Biochemist: The target is a molybdopterin synthase sulfur carrier subunit from an unclassified Gemmatimonadaceae bacterium, and the binder is a nanobody, each numbered sequentially along its chain.

Target: MTPSVKHRVQLFASWSDTLGPEVEVELPAGARVADLLETLETQAKSKSITPLPRPSVALNQRYAKPDAVLAAGDEIAIIPPVAGG

Starting design: QVQLQESGGGLVQPGGSLRLSCAASGRTFGIDAMSWFRQAPGKEREFVAVALSERGMTFYADSVQGRFTVSRDDAKNTVYLQMNSLKPEDTAVYYCAISFELGGGGYKSYWGQGTQVTVSA

Structure prediction before any mutation:
């Protein structure tokens, strides 16, 4: 039996337009931000052919790196890119 | 064309406070994120805080959480950074940035010229 954790993810801008303002994503315990992003990108592709901008991620109102580990109860937000380019 | 102008920087003692402002001018529309970055001498530019237009959400770097507050006034296309409990480590040039989605997965940002904040005894 593989433990799983359900995560509530807030979405914004075009991500919200595609997947809604909030989604629930189930991932194995110990999953990282990068794993979450991969799952969301797959779900977005299944809903629309329009490419979405690569997002930034916040955990508990703090900017998160792709290797950060997700914990049950984390407040997760997929936000517009904040680093420019 | 969009121009950003930061103001409010200066010299302050440790434990002190400053409030930065950044006004966007020119043809602006649908600004998704207004943010602050900083760059200390010899270091890479780092994220400080962001205020989203949607649902009034704000997010912070770990190093400033609880001490800095970002806010925005969309009627004035202005973002603010209230900096409290300042430490010498906060010494940097502070930049504001705004960003827009372009569609098709694209994204455009504009940067201000920066304002110096110095925290020194």

How does the nanobody sit?

Structural biologist: Its CDR2 gathers around target F12, with E54 and R55 hydrogen bonding to nearby target backbone. Binder F59 lies against target A58, Q61, A77 and I79, Y60 pairs backbones with target Q61 and Y63, and D62 forms a salt bridge with target R62. Binder F37, F47 and V50 cover V82 in the target's tail, while CDR3 reaches target S14, P51, P53 and P81. All structures and binding effects here are computed, not measured in a laboratory.

Biochemist: What does G105I in CDR3 do to affinity?

Structural biologist: It lowers predicted affinity. The glycine makes a backbone hydrogen bond with target P51, whereas the mutant cannot be placed reliably. A branched side chain may restrict the loop's shape.

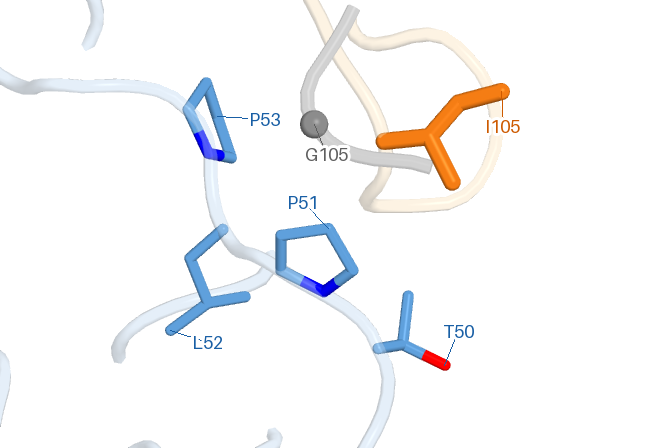
G105I near target T50, P51, L52 and P53, with the old side chain gray, the new one orange and target residues blue. Only one of the repeated predictions is pictured each time, with dashes for its possible hydrogen bonds; only those that persist from model to model count as bonds in the text.

Biochemist: Say whether R55I/S109N raises binding.

Structural biologist: It doesn't; predicted binding falls. Binder R55 bonds to the backbone of target L11 and P21 and rests on F12, while S109 in CDR3 grazes target G84 and G85. Isoleucine's side chain cannot make such bonds, but the mutant's placement is uncertain and neither change is isolated.

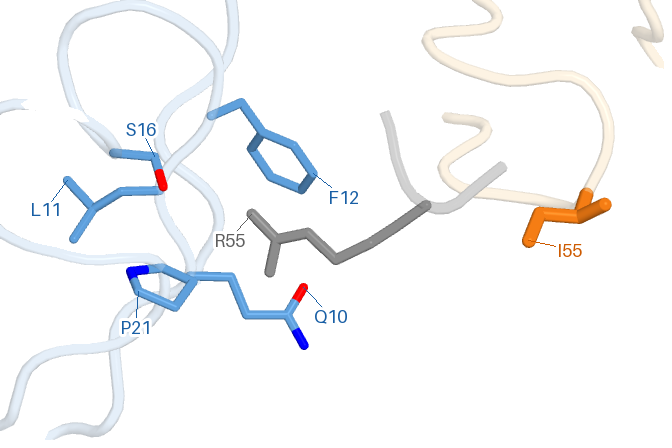
R55I, laid onto the earlier pose, near target L11, F12 and P21.

Biochemist: True or false: with G104L, the binder no longer binds as well as the incumbent.

Structural biologist: False; it is predicted to bind about as well. This CDR3 glycine brushes target P51, and leucine only skims T50 and P51, apparently burying too little to matter. The starting design stays.

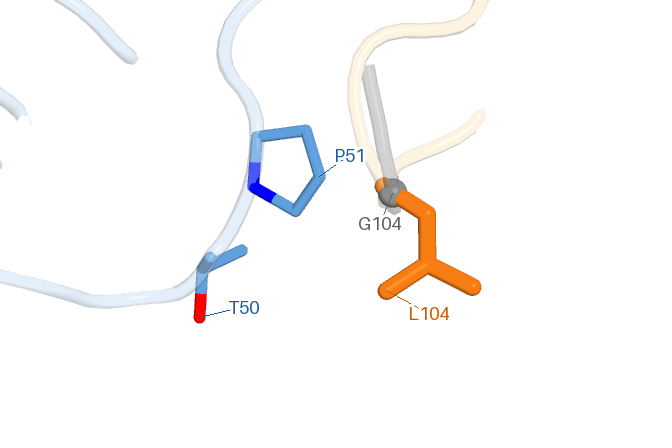
G104L beside target T50 and P51.

Biochemist: What is the net effect of R55Y?

Structural biologist: A predicted loss in binding. Tyrosine still lies against target F12 but drops arginine's bonds to L11 and P21. Binder L52 also leaves F12, although F37 and W111 gain contact with target G84. Packing alone seems a poor substitute for arginine's hydrogen bonds.

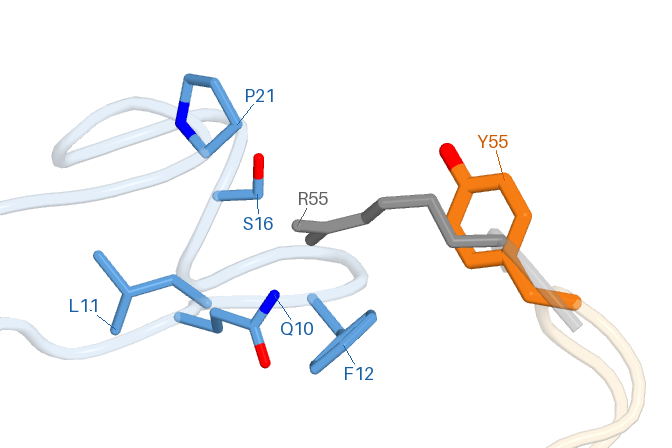
R55Y near target L11, F12 and P21.

Biochemist: I wonder whether R55Q makes a weaker binder.

Structural biologist: Yes, weaker in the prediction. Glutamine can donate hydrogen bonds, but it is shorter and uncharged, and finds no lasting contact. Neighboring E54 also loses target F12 and A13, so arginine may steady this part of CDR2.

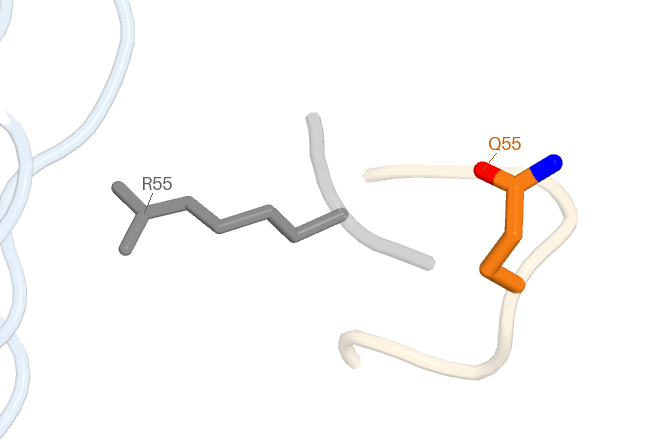
R55Q, with the old binder laid onto the new pose and no target residue close enough to draw.

Biochemist: Tell me what E101K does to affinity.

Structural biologist: It raises predicted affinity and becomes the incumbent. This CDR3 glutamate bonds to target S14 and touches P53; lysine lies against A13 instead. Binder T58 gains hydrogen bonds to target Q61, and A33 meets target V82 as F37 and F47 leave it. The benefit may come from that resettling more than from the charge.

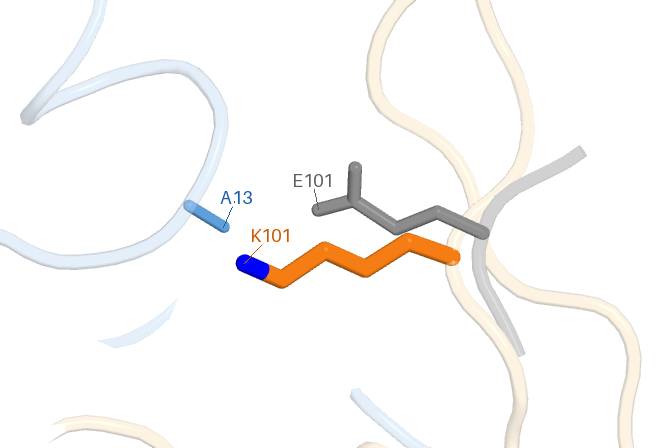
E101K beside target A13, with the old binder laid onto the new pose.

Biochemist: What does M57R do to affinity?

Structural biologist: Predicted affinity rises, and the change is kept. Methionine in CDR2 simply rests on target F12. Arginine preserves that contact and adds a hydrogen bond to target Q10 and a salt bridge with E75. Its long stem and charged tip seem to suit an aromatic ring bordered by polar groups.

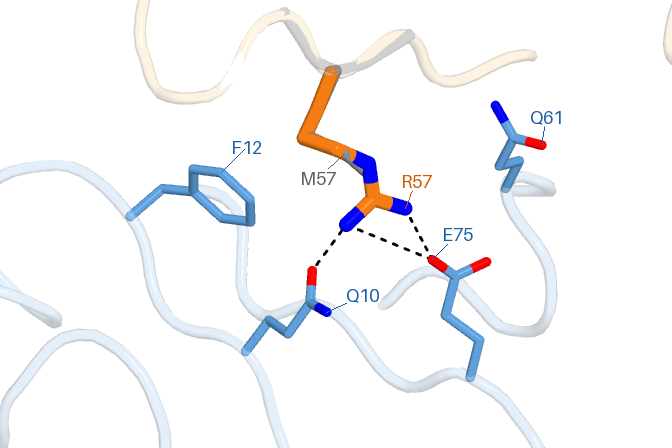
M57R among target Q10, F12, Q61 and E75.

Biochemist: Does G56N/S99G raise binding?

Structural biologist: It does in the prediction, and both changes carry forward. Position 56 in CDR2 has no stable contact before or after. Glycine in CDR3 gives up S99's bond to the backbone of target V82, while binder F37 regains V82. These contacts don't clearly explain the gain, and neither change can be credited alone.

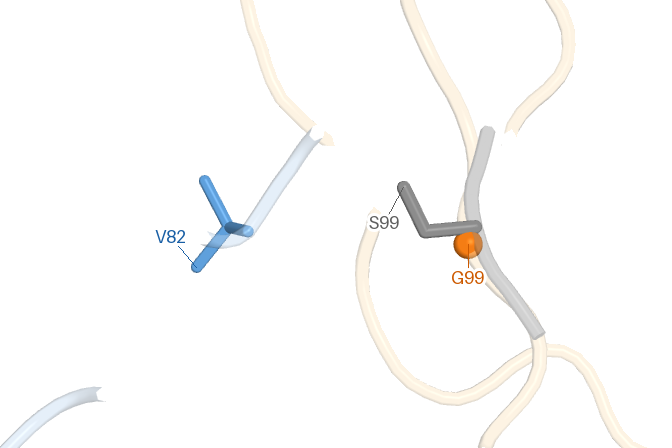
S99G beside target V82.

Biochemist: True or false: with K101E, binding falls below the incumbent's.

Structural biologist: True, it is predicted to bind less well. Glutamate trades target A13 for its former contacts with S14 and P53, but binder T58 loses target Q61 and F59 loses target Y63. That fits the idea that lysine helps through seating elsewhere, so it stays.

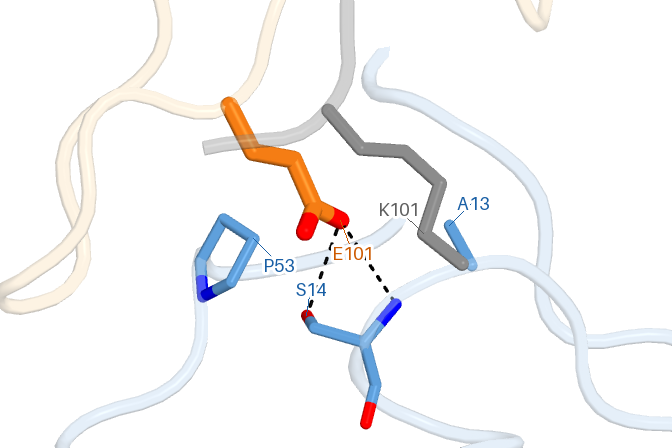
K101E near target A13, S14 and P53, with the old binder laid onto the new pose.

Biochemist: What is the net effect of Y107D?

Structural biologist: A large predicted loss. This CDR3 tyrosine covers target A13, P81 and V82, whereas aspartate holds no contact. A short, charged side chain probably leaves that nonpolar patch uncovered.

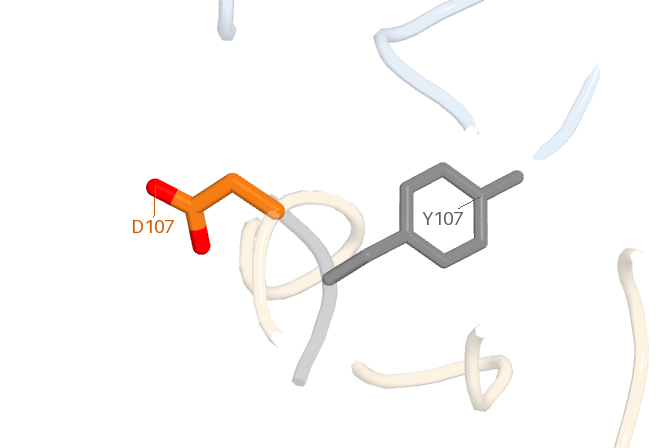
Y107D, with the old binder laid onto the new pose and no target residue near enough to draw.

Biochemist: Might L52Y in CDR2 make a weaker binder?

Structural biologist: Yes, it is predicted to be much weaker. Tyrosine keeps leucine's contact with target F12 and adds I79, and binder K101 reaches target S16 and D17. However, binder V50 loses target V82 and T58 loses target Q61. The larger ring may wedge neighboring contacts apart.

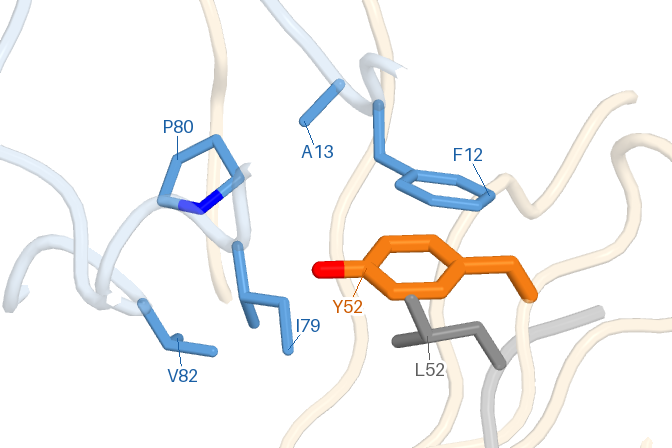
L52Y among target F12, I79, P80 and V82.

Biochemist: Tell me what Y107W/S109L does to affinity.

Structural biologist: It sharply lowers predicted affinity. Tryptophan keeps target A13 and V82 and exchanges P81 for P80, bonding to its backbone. Leucine touches target V82 and A83 but forfeits serine's backbone bond to G84. Binder V50 and W111 also lose contacts with the tail. Crowding is plausible, though either change could be responsible.

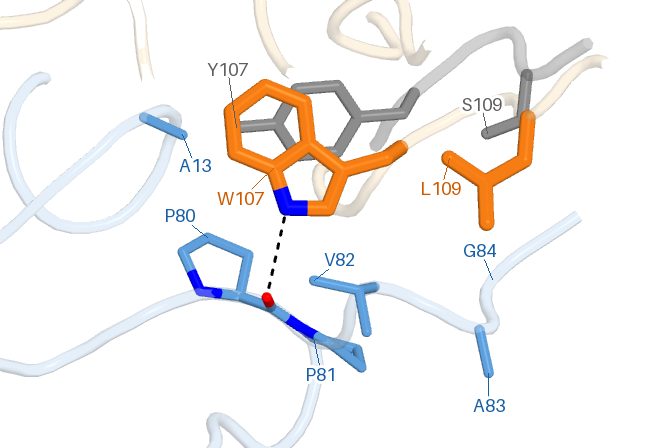
Y107W/S109L near target A13 and P80 through G84.

Biochemist: What does K101E/Y107D do to affinity?

Structural biologist: It raises predicted affinity and takes over as incumbent, although each change alone hurts the same parent. Neither new residue holds a target contact. Instead, binder L102 lies against target V82 and pairs backbones with S14, while framework R45 bonds to the backbone of target G85. CDR3 apparently rearranges so that leucine takes over tyrosine's nonpolar role.

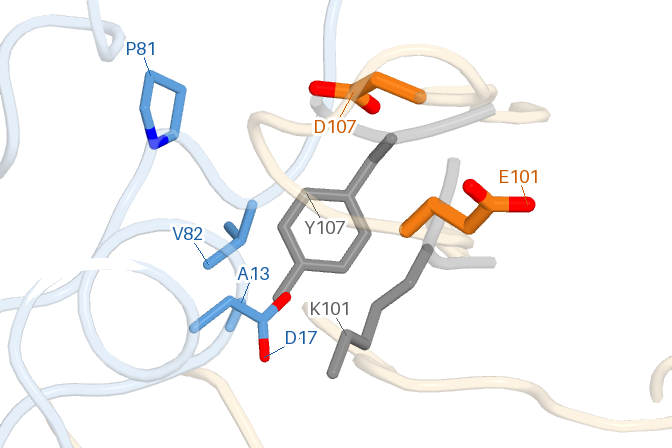
K101E/Y107D near target A13, D17, P81 and V82.

Biochemist: Say whether R57Y/S109L raises binding.

Structural biologist: It doesn't; predicted binding drops steeply. Tyrosine spreads over target F12, Q61, A77 and I79 but sacrifices the salt bridge with E75. Leucine loses serine's hold on target A83 and G84 and merely grazes V82, and binder R45 releases target G85. Added packing seems not to repay the lost polar contacts, though the blame cannot be divided.

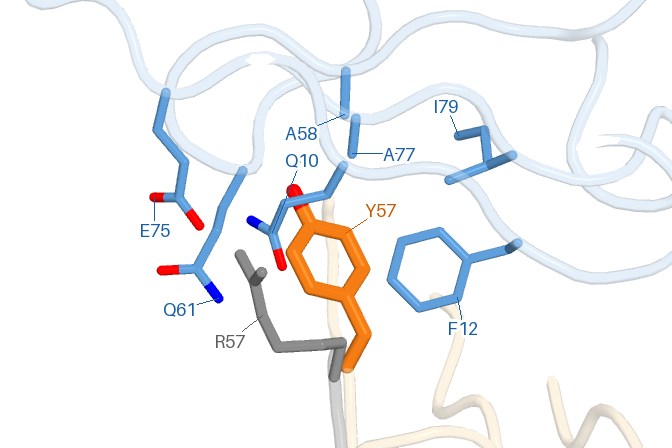
R57Y among target F12, Q61, E75, A77 and I79.

Biochemist: True or false: with E54F, the binder no longer matches the incumbent.

Structural biologist: True; it is predicted to bind far less well. This CDR2 glutamate rests on target F12 and bonds to the backbone of A13. Phenylalanine's ring cannot make that bond, which may be the reason, but no trustworthy pose emerges to show it.

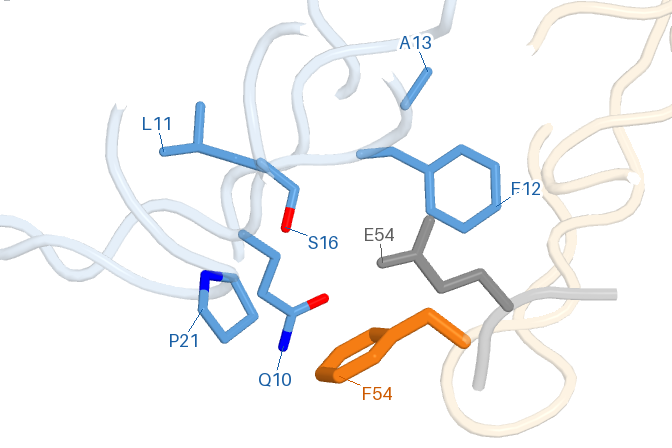
E54F near target L11, F12 and A13.

Biochemist: What is the net effect of L102V?

Structural biologist: A heavy predicted loss. Leucine touches target A13 and V82 while its backbone bonds to S14; valine keeps none of this. Binder R45, F47 and W111 also lose contacts with the target's tail. Valine is shorter and branches nearer the backbone, so it may spoil both reach and loop shape.

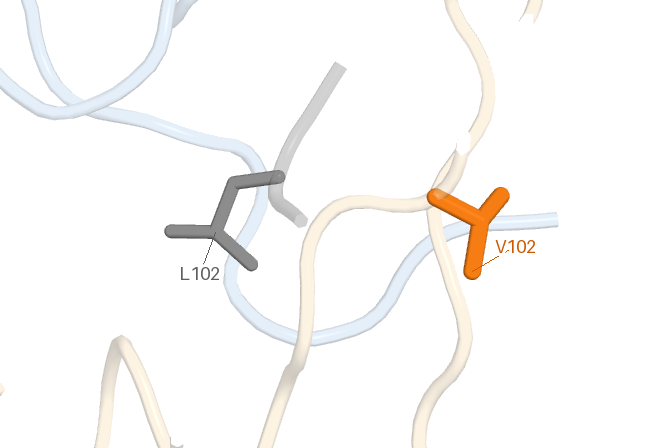
L102V, with the old binder laid onto the new pose and no target residue within drawing range.

Biochemist: Would S35M/G103Q make a weaker binder?

Structural biologist: Yes, far weaker in the prediction. Methionine in CDR1 presses on target V82, which serine only brushes, while glutamine in CDR3 loses glycine's backbone bond to target S14. The binder shifts, with F37, R45 and F47 losing contacts along the tail. Either crowding or an altered loop could be the cause.

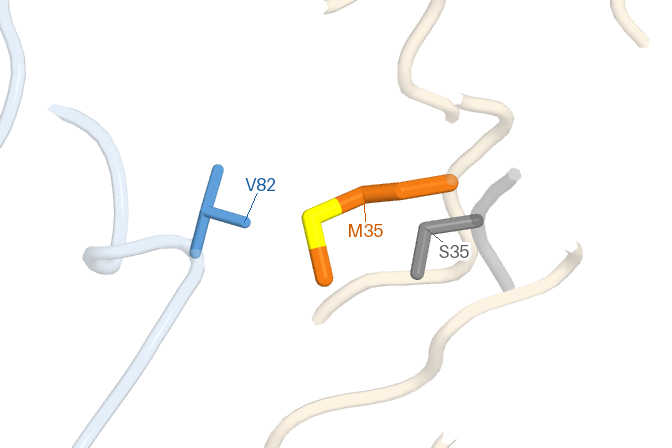
S35M beside target V82.

Biochemist: Tell me what R55G/S109A does to affinity.

Structural biologist: It greatly lowers predicted affinity. The changes remove the groups that bond to the backbone of target L11 and P21, from R55, and G84, from S109. No dependable pose results, and their separate costs are unknown.

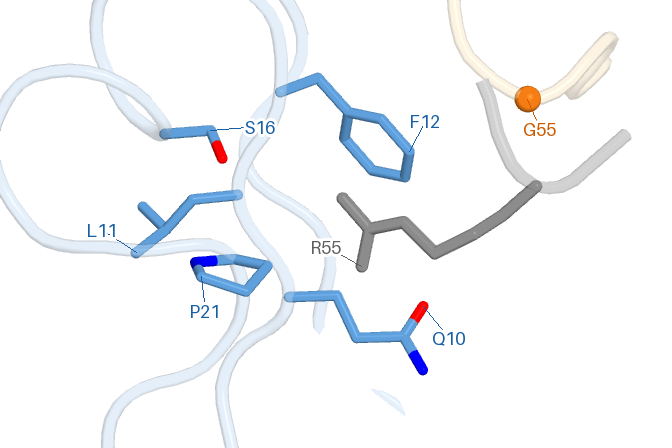
R55G near target L11, F12 and P21.

Biochemist: Which design comes out best overall?

Structural biologist: The one carrying G56N/M57R/S99G/Y107D, with position 101 back at its original glutamate. It is predicted to bind far better than the start, with a confidently modelled interface.

Final design: QVQLQESGGGLVQPGGSLRLSCAASGRTFGIDAMSWFRQAPGKEREFVAVALSERNRTFYADSVQGRFTVSRDDAKNTVYLQMNSLKPEDTAVYYCAIGFELGGGGDKSYWGQGTQVTVSA

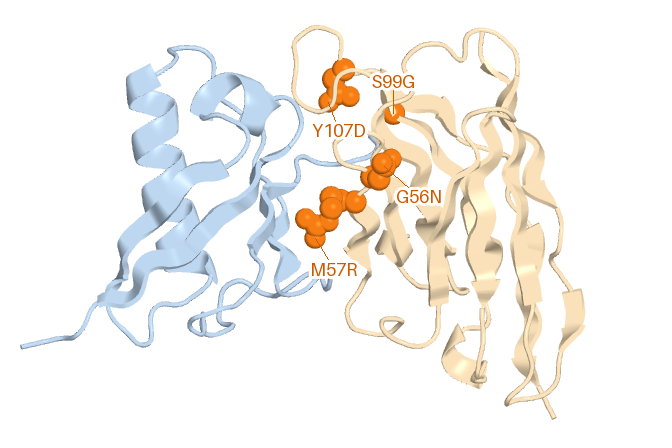
The final complex, with the target pale blue, the binder pale orange and side chains that differ from the start as orange spheres.

Biochemist: So what does this target want from a binder?

Structural biologist: Around target F12, the predictions favor leucine at binder position 52 and long, charged side chains that both pack and bond: E54 to the backbone of target A13, R55 to that of L11 and P21, and R57 to E75's carboxylate. Binder T58, F59, Y60 and D62 hold the stretch from target Q61 to Y63, with F59's ring also covering A58, A77 and I79.

At target V82, they favor nonpolar cover from binder F37, F47, V50 and L102. Binder S109, W111 and R45 offer hydrogen bonds to the tail's backbone, while the backbones of L102 and G103 engage target S14.

They disfavor aromatic rings at binder 52, 54 and 55, a shortened 55 or 102, and isoleucine at 105. Replacing S109 or adding bulk at 35 and 103 also fares badly, though only in paired changes. Finally, binder positions 101 and 107 are best judged together, since removing the tyrosine is favored only alongside the return to glutamate.